# Editing a nanobody against a CopG domain protein

The starting design is a nanobody of 114 residues, modelled against a ribbon-helix-helix protein CopG domain-containing protein. It sits across a helical surface of the target and the loop connecting those helices.

Target sequence: MAGSVLPIRLDPVLKKRLTAKAKAEGRSVSEQVRYYALLAMIAEENPELPLSMIQDILEGDEQAKQGLLEPYPWGVL

Starting nanobody: QVQLVETGGGLVQPGGSLRLSCTASGFISEYLLLTWYRQAPGKQRELVAVILAGGSGTNYTDSVRGRFTISRDNTKNMVYLQMNSLKPEDTAVYYCNVSKSGSWGQGTQVTVSS

This is the structural model for those sequences.
């Protein structure tokens, strides 16, 4: 399922750090920004959960999408 | 406004299985977490399992990992907690919740007789 595009201008230092982090995690820069945005949004909504638990959830979701491991499609729409 | 109702609790023998259901009325954003918590008599409410509403990502507290499975049925707007290999220490009132935007319901009592 394709998303929409939101162009953003990034400070050069932040762009460098995001690019390095994306490479370390095996993601494109766009995927890394998406990951951080989602992580921040979920963390704000769940202040009682350790950040590491939320990271595990998001990483597991990425692996499931790559591996076709889930017997049911996940969609709320 | 989302309301969450827990069902499926009951009395079960050690080693048994039980499936809890959480029925949602209303829209749940795909970016919210759906969570099962439990509270045993005299103890604080503790996290049990969590699932991403719009995906397949899950996590569990260590004491239930490998025995409990959280899942979601998008067509029925339901969240499930399959509990296997139940132990007396799993005895508690179980609650489902949606991030900070939800409220706590009455819960469903699970009793594992020794």
């Amino acid at each position: 399922m394709a998303g929409s595009v939101l162009p953003i201008r990034l400070d050069p230092v932040l762009k460098k750090r995001l690019t390095a982090k994306a490479k370390a995690e095996g993601r494109s820069v766009s995927e890394q920004v998406r990951y951080y945005a989602l992580l921040a949004m979920i963390a704000e909504e769940n202040p009682e959960l350790p950040l590491s638990m939320i990271q595990d959830i998001l990483e597991g979701d990425e692996q499931a999408k790559q591996g076709l491991l889930e017997p049911y499609p996940w969609g709320v729409l | 406004q989302v309301q969450l109702v827990e069902t499926g609790g009951g009395l079960v023998q050690p080693g048994g299985s039980l499936r809890l259901s959480c029925t949602a009325s209303g829209f749940i954003s795909e970016y919210l977490l759906l969570t099962w918590y439990r509270q045993a008599p005299g103890k604080q409410r503790e996290l049990v399992a969590v699932i991403l509403a719009g995906g397949s990502g899950t996590n569990y507290t260590d004491s239930v990992r490998g025995r409990f499975t959280i899942s979601r049925d998008n067509t029925k707007n339901m969240v499930y907690l399959q509990m296997n290999s139940l132990k007396p220490e799993d005895t508690a009132v179980y609650y489902c919740n949606v991030s900070k935007s939800g409220s706590w319901g009455q819960g469903t009592q699970v009793t594992v007789s020794s």

From the binder's first binding loop, CDR1, Y31 rests on target L38, and L33 on target I42, N46 and I57. In CDR2, V50 meets target I57, N59 lies against target M53 and I57, and S56 hydrogen-bonds to target D61. K100 of CDR3 touches target E45. The framework also takes part: Y37 hydrogen-bonds to target E48, L47 covers target L49 and M53, and N74 meets target W74.

Every structure and outcome here is a computer prediction, and nothing is measured in a laboratory. Each variant is made from, and compared with, the best design so far, called the parent.

## G54Y+G57L

What happens when two CDR2 glycines gain side chains? G54 has no lasting target contact, and G57 only grazes target I57 and D61.

The modelled interaction is about as strong as before, and the parent stays. L57 lies against target I57 and D61, while Y54 finds no partner. The pose shifts and binder S56 loses its backbone hydrogen bond to target D61, so gains and losses may cancel.

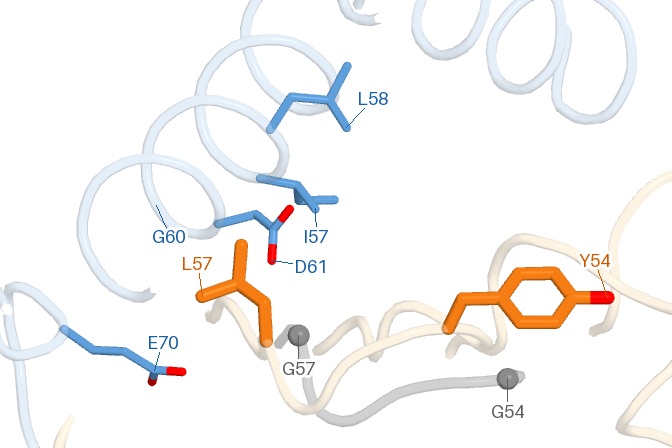
G54Y+G57L near target I57, L58 and D61, with the old binder laid onto the new pose, old side chains gray, new ones orange and target residues blue. Each close-up shows one of several predicted models, with close polar atoms joined by dashes; the description keeps to bonds found in a majority of the models.

## L33I+T58S

Binder L33 touches target I42, N46 and I57, and T58 in CDR2 brushes target I57. Do two conservative edits register?

Predicted binding is essentially unchanged, so neither is kept. I33 adds target L49 and I54 to its neighbours and makes a backbone hydrogen bond to target N46, while S58 behaves like the threonine. Extra contacts need not mean a better design.

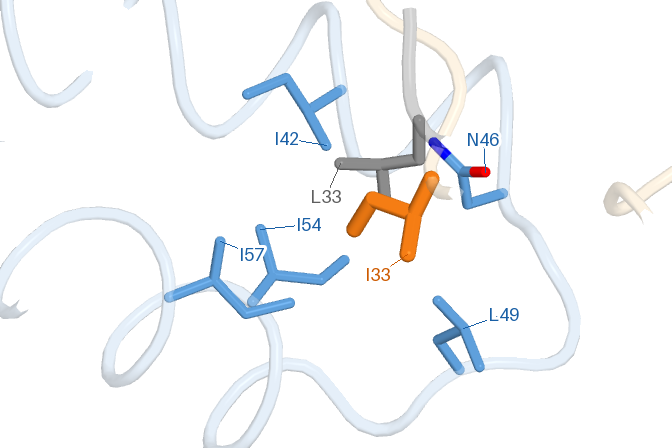
L33I among target I42, N46, L49, I54 and I57.

## I28L+E30D

Neither I28 nor E30, both in CDR1, holds a steady contact with the target. What comes of editing them?

The variant is a better predicted binder and becomes the parent. The pose shifts, yet L28 and D30 also lack steady contacts. A change in loop shape is possible, but the contacts do not explain the gain, and neither edit can be credited alone.

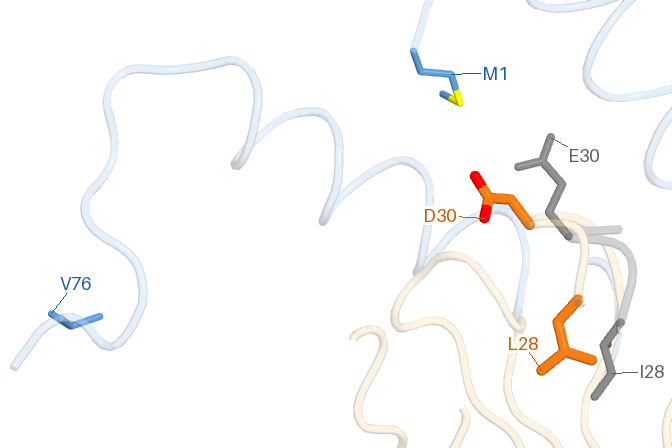
I28L+E30D, drawn with target M1 and V76.

## D30Q+L32F

In CDR1, D30 has no regular partner and L32 just reaches target E45. How do a neutral amide and an aromatic ring fare?

The modelled interaction gets weaker. Q30 remains free, while F32 settles on target L38, M41 and I42 in a shifted pose. Binder Y37 loses its hydrogen bond to target E48, and binder K100 leaves target E45. Accommodating the ring may pull the binder away from these partners.

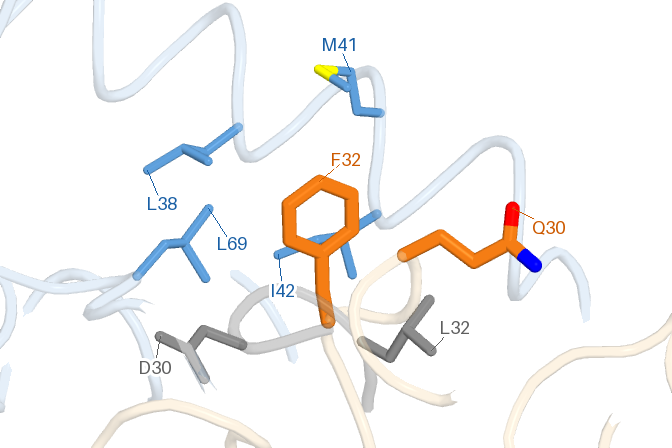
D30Q+L32F with target L38, M41 and I42, the old binder overlaid on the new pose.

## N59P+S99E

In the parent, binder N59 touches target M53 and I57 and hydrogen-bonds to the M53 backbone. S99 in CDR3 skims target E45 and N46. What do proline and glutamate bring?

They make a poorer predicted binder. The pose moves, P59 meets target W74 instead, and E99 remains marginal. Proline cannot donate the hydrogen bond, a plausible cost, though placing an acid near target E45 could also matter.

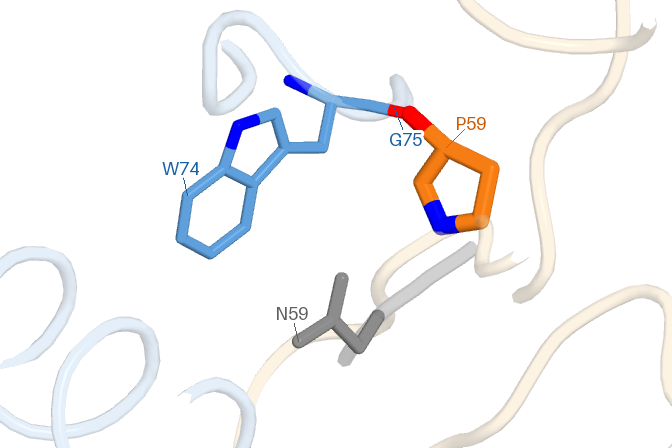
N59P beside target W74 and G75, the old binder overlaid on the new pose.

## G57R+S99V

Binder G57 lightly touches target I57 and D61, as binder S99 does target E45 and N46. What if they become arginine and valine?

The modelled interaction gets far weaker. No reliable pose emerges, so there are no new contacts to interpret. Arginine might seem suited to the nearby acid, but its bulk, the valine, or both may disrupt the fit.

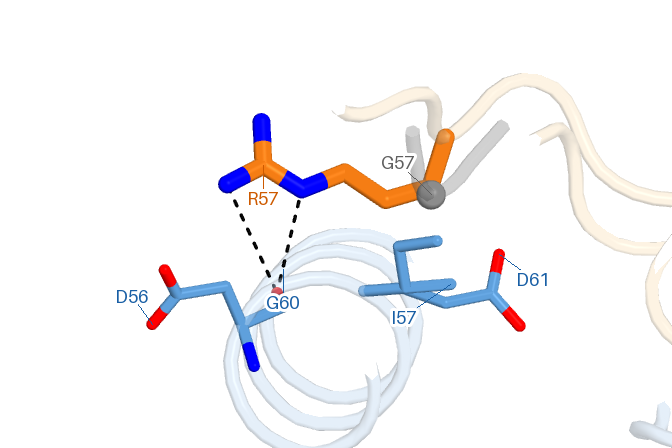
G57R with target D56, I57, G60 and D61.

## G55F

G55 in CDR2 makes only glancing contact with target D61. How does a phenylalanine do here?

This variant is a poorer predicted binder. The ring lies against target D61 and K65. Elsewhere, binder L32 gains target M41 and I42, binder L52 gains target I57, and binder Y31 leaves target L38. A hydrophobic ring probably suits its charged neighbours badly, or the loop may need glycine's backbone freedom.

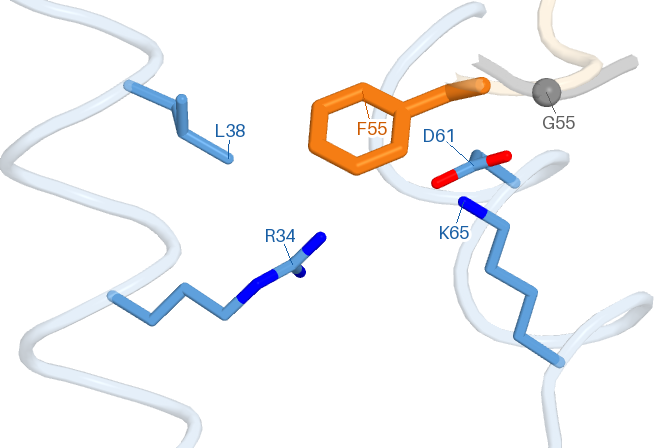
G55F near target R34, L38, D61 and K65.

## L33E

Binder L33 now rests on target I42 and I57. What follows from giving it a negative charge?

The modelled interaction weakens, and the binder cannot be placed with confidence. The likely reason is that a carboxylate between isoleucines gives up water without finding a compensating charge.

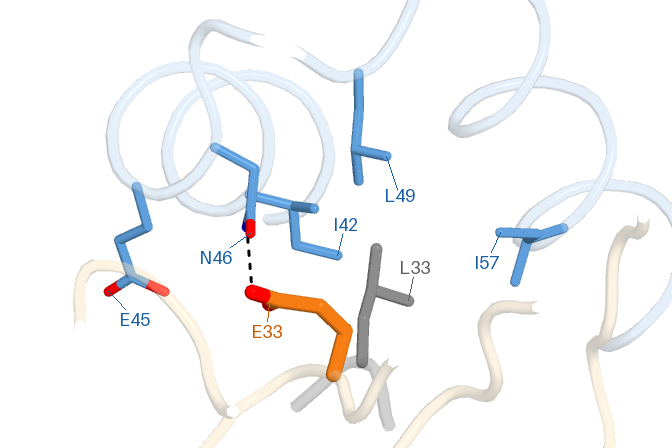
L33E with target I42, E45, N46, L49 and I57.

## L33V

And if the same leucine, against target I42 and I57, is shortened to valine?

The result is a better predicted binder and the new parent. V33 keeps only target I42. Binder L32 now engages target M41 and I42, binder L52 reaches target I57, and binder Y31 releases target L38. A smaller hydrophobic residue may let its neighbours seat more closely. The same rearrangement accompanies G55F and N59P+S99E, however, so it cannot be the whole explanation.

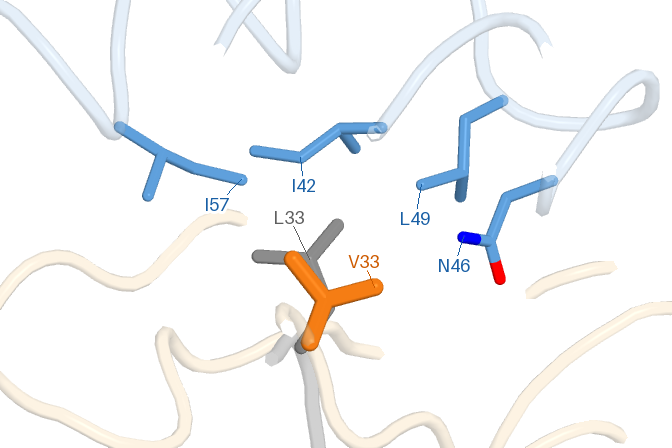
L33V among target I42, N46, L49 and I57.

## G55Y+N59W

Binder G55 grazes target D61. Binder N59 touches target M53 and I57, with hydrogen bonds to the M53 backbone and to target D56. What do aromatics at both positions do?

They give a far poorer predicted binder. Y55 contacts target L38 and D61, and W59 stays on target M53 and I57 but lacks asparagine's hydrogen bonds. Losing those bonds probably compounds the cost of replacing the glycine.

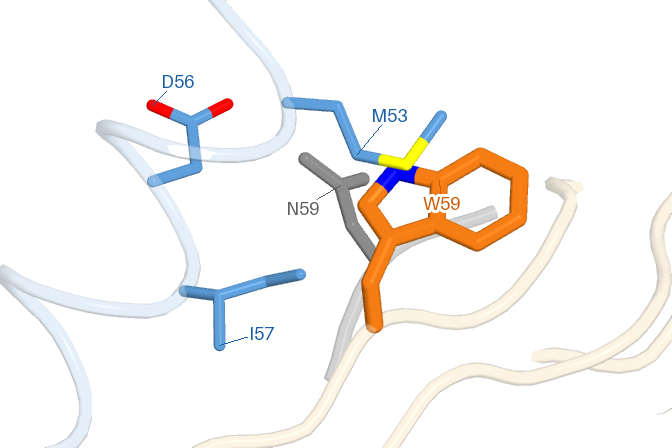
N59W beside target M53, D56 and I57.

## L32N+S56R

Binder L32 covers target M41 and I42, while binder S56 makes a backbone hydrogen bond to target D61. How does the interface respond to asparagine and arginine?

The modelled interaction gets weaker. N32 has no stable contact, and R56 touches target A64 in place of the bond to D61. Binder N59 also loses its bond to the target M53 backbone. Each edit removes an interaction, so either could be responsible.

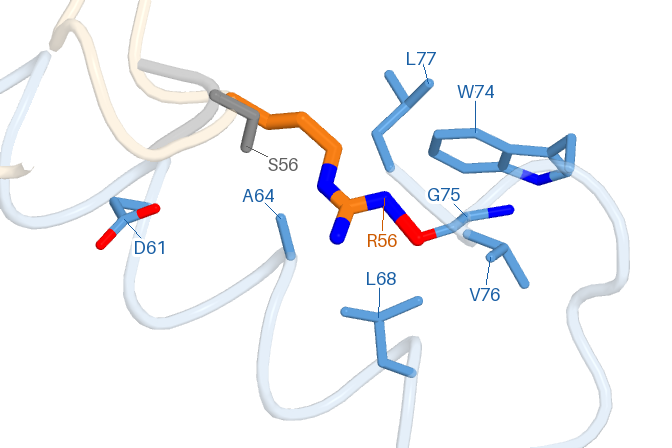
S56R with target D61, A64, L68 and W74.

## N59Y

What if binder N59, hydrogen-bonded to target D56 and the M53 backbone, becomes aromatic with no accompanying edit?

The variant is a poorer predicted binder. Y59 retains contact with target M53 and I57 but makes neither bond. Binder Y37 and V50 also lose target E48 and L49, respectively. This suggests that the small amide supplies something packing alone cannot replace.

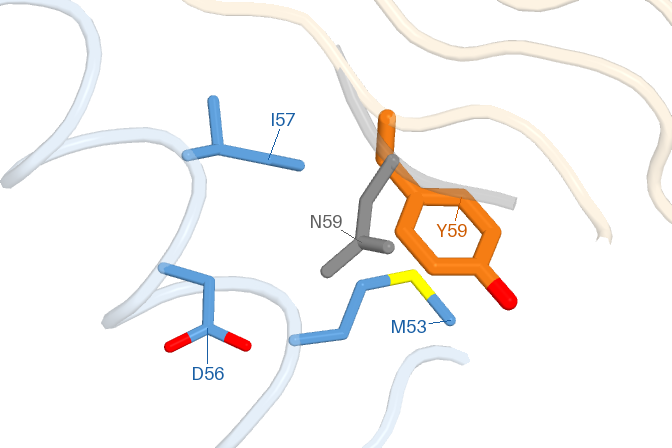
N59Y beside target M53, D56 and I57.

## V33G

Binder V33 sits on target I42. Where does shrinking it further lead?

The modelled interaction becomes much weaker. G33 makes a backbone hydrogen bond to target N46, but the pose shifts, binder L32 leaves target M41 and I42, and binder Y37 leaves target E48. The position appears to need some hydrophobic bulk to hold the binder in register.

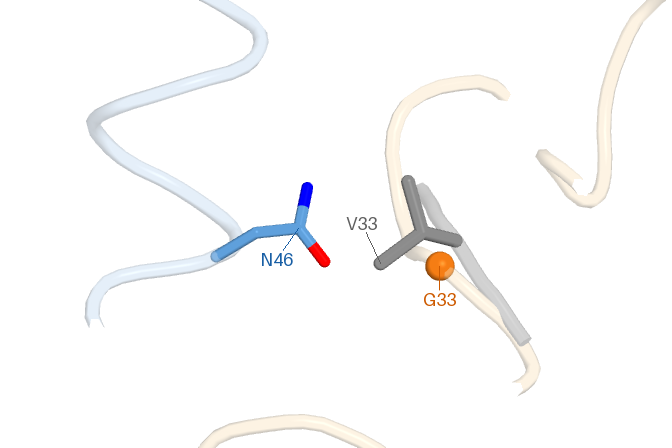
V33G with target N46, the old binder overlaid on the new pose.

## T58S+G102N

Binder T58 brushes target I57, and G102 in CDR3 has no persistent contact. What is the effect of serine and asparagine here?

The modelled interaction gets stronger, and both edits are carried forward. S58 still only brushes target I57 and N102 has no steady partner, so the contacts offer no explanation. T58S also appears in the neutral L33I+T58S variant, but on another parent, which leaves the credit unassigned.

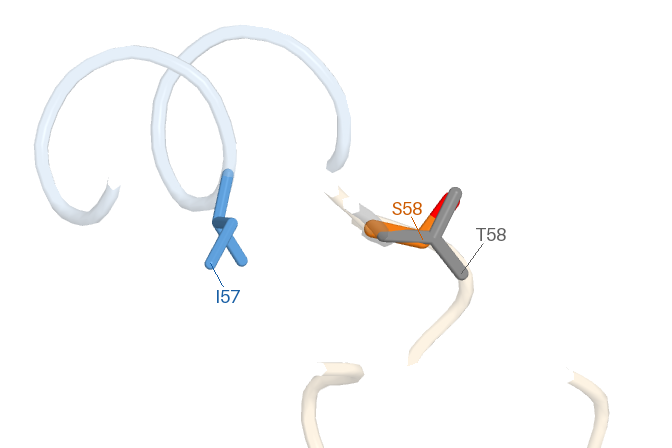
T58S next to target I57.

## L52I+G54F

In CDR2, L52 lies across target I57, L58 and D61, while G54 has no regular partner. How do different branching and an added ring perform?

The pair makes a poorer predicted binder. I52 keeps the same neighbours and F54 reaches target L38. However, binder V50 loses target L49, and binder K100 loses target P47 and its backbone bond with target E45. These distant losses may outweigh the local gain.

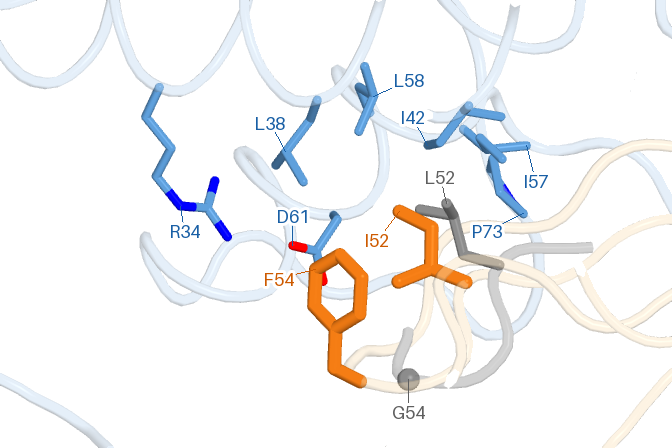
L52I+G54F with target L38, I57, L58 and D61.

## G57S+S99W

Binder G57 remains at the fringe of target I57 and D61, and binder S99 at that of target E45 and N46. What happens when both grow?

The modelled interaction weakens. S57 contacts target I57 and D61 and hydrogen-bonds to the I57 backbone, while W99 leans on target E45. Meanwhile binder K100 loses its packing on E45, binder S56 its backbone bond to D61, and binder L52 its contact with target L58. The new interactions seem to displace more useful ones.

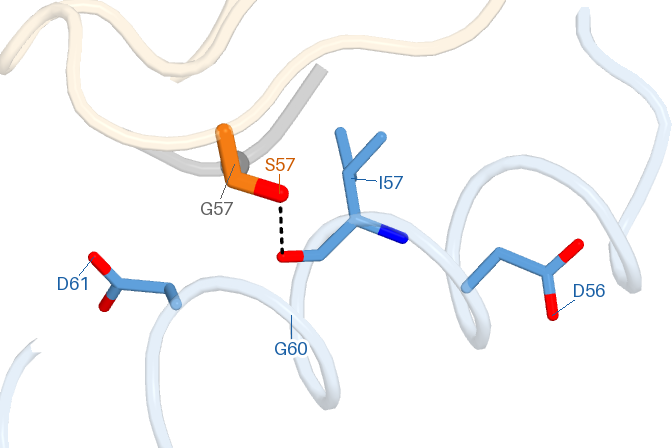
G57S near target D56, I57, G60 and D61.

## G55D

Binder G55 grazes target D61, with target K65 nearby. How does an aspartate fare between opposite charges?

It yields a poorer predicted binder. D55 forms a salt bridge with target K65 but also presses against the like charge of target D61. Repulsion may outweigh attraction, although the similar result with phenylalanine suggests that losing glycine is itself costly.

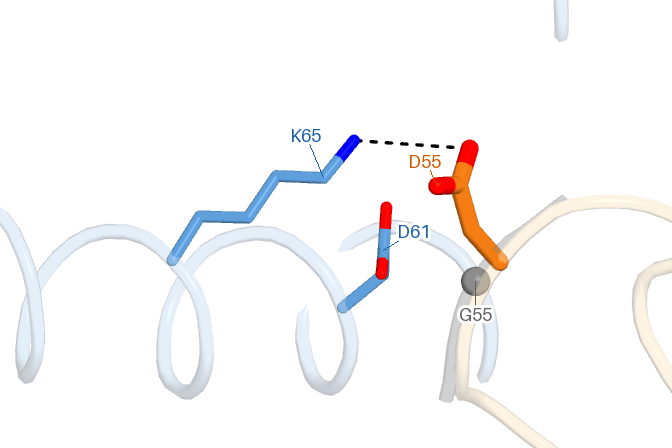
G55D with target D61 and K65.

## The final design

The best design carries I28L+E30D+L33V+T58S+G102N. It is a far better predicted binder than the start, and its interface is modelled with moderate confidence.

Final nanobody: QVQLVETGGGLVQPGGSLRLSCTASGFLSDYLVLTWYRQAPGKQRELVAVILAGGSGSNYTDSVRGRFTISRDNTKNMVYLQMNSLKPEDTAVYYCNVSKSNSWGQGTQVTVSS

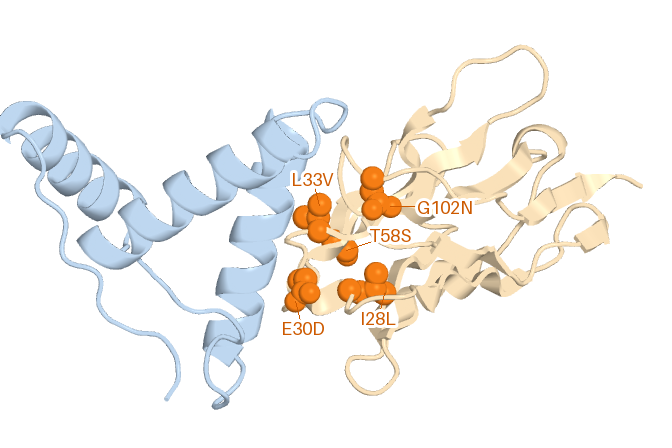
The final complex, with the target pale blue, the binder pale orange and side chains that differ from the start as orange spheres.

## What does this target want?

The predictions favor aliphatic side chains over the target's hydrophobic surface. Binder L32 and V33 cover the patch at target M41 and I42, while binder L47, V50 and L52 span target L49, M53, I57 and L58. At binder position 33, valine does best, leucine and isoleucine look workable, and glutamate and glycine do poorly.

Around that core, the predictions favor small polar residues facing the acids: binder N59 bonds to target D56, and binder S56, through its backbone, to target D61. Binder Y37 and K100 hold the edge at target E45, P47 and E48.

They also favor keeping binder G55 and avoiding aromatics at binder position 59. Every variant that enlarges binder S99 fares worse, though always alongside another edit. Overall, added bulk often wins a local contact while losing others, and the predicted gains come from modest edits, several with little or no direct contact with the target.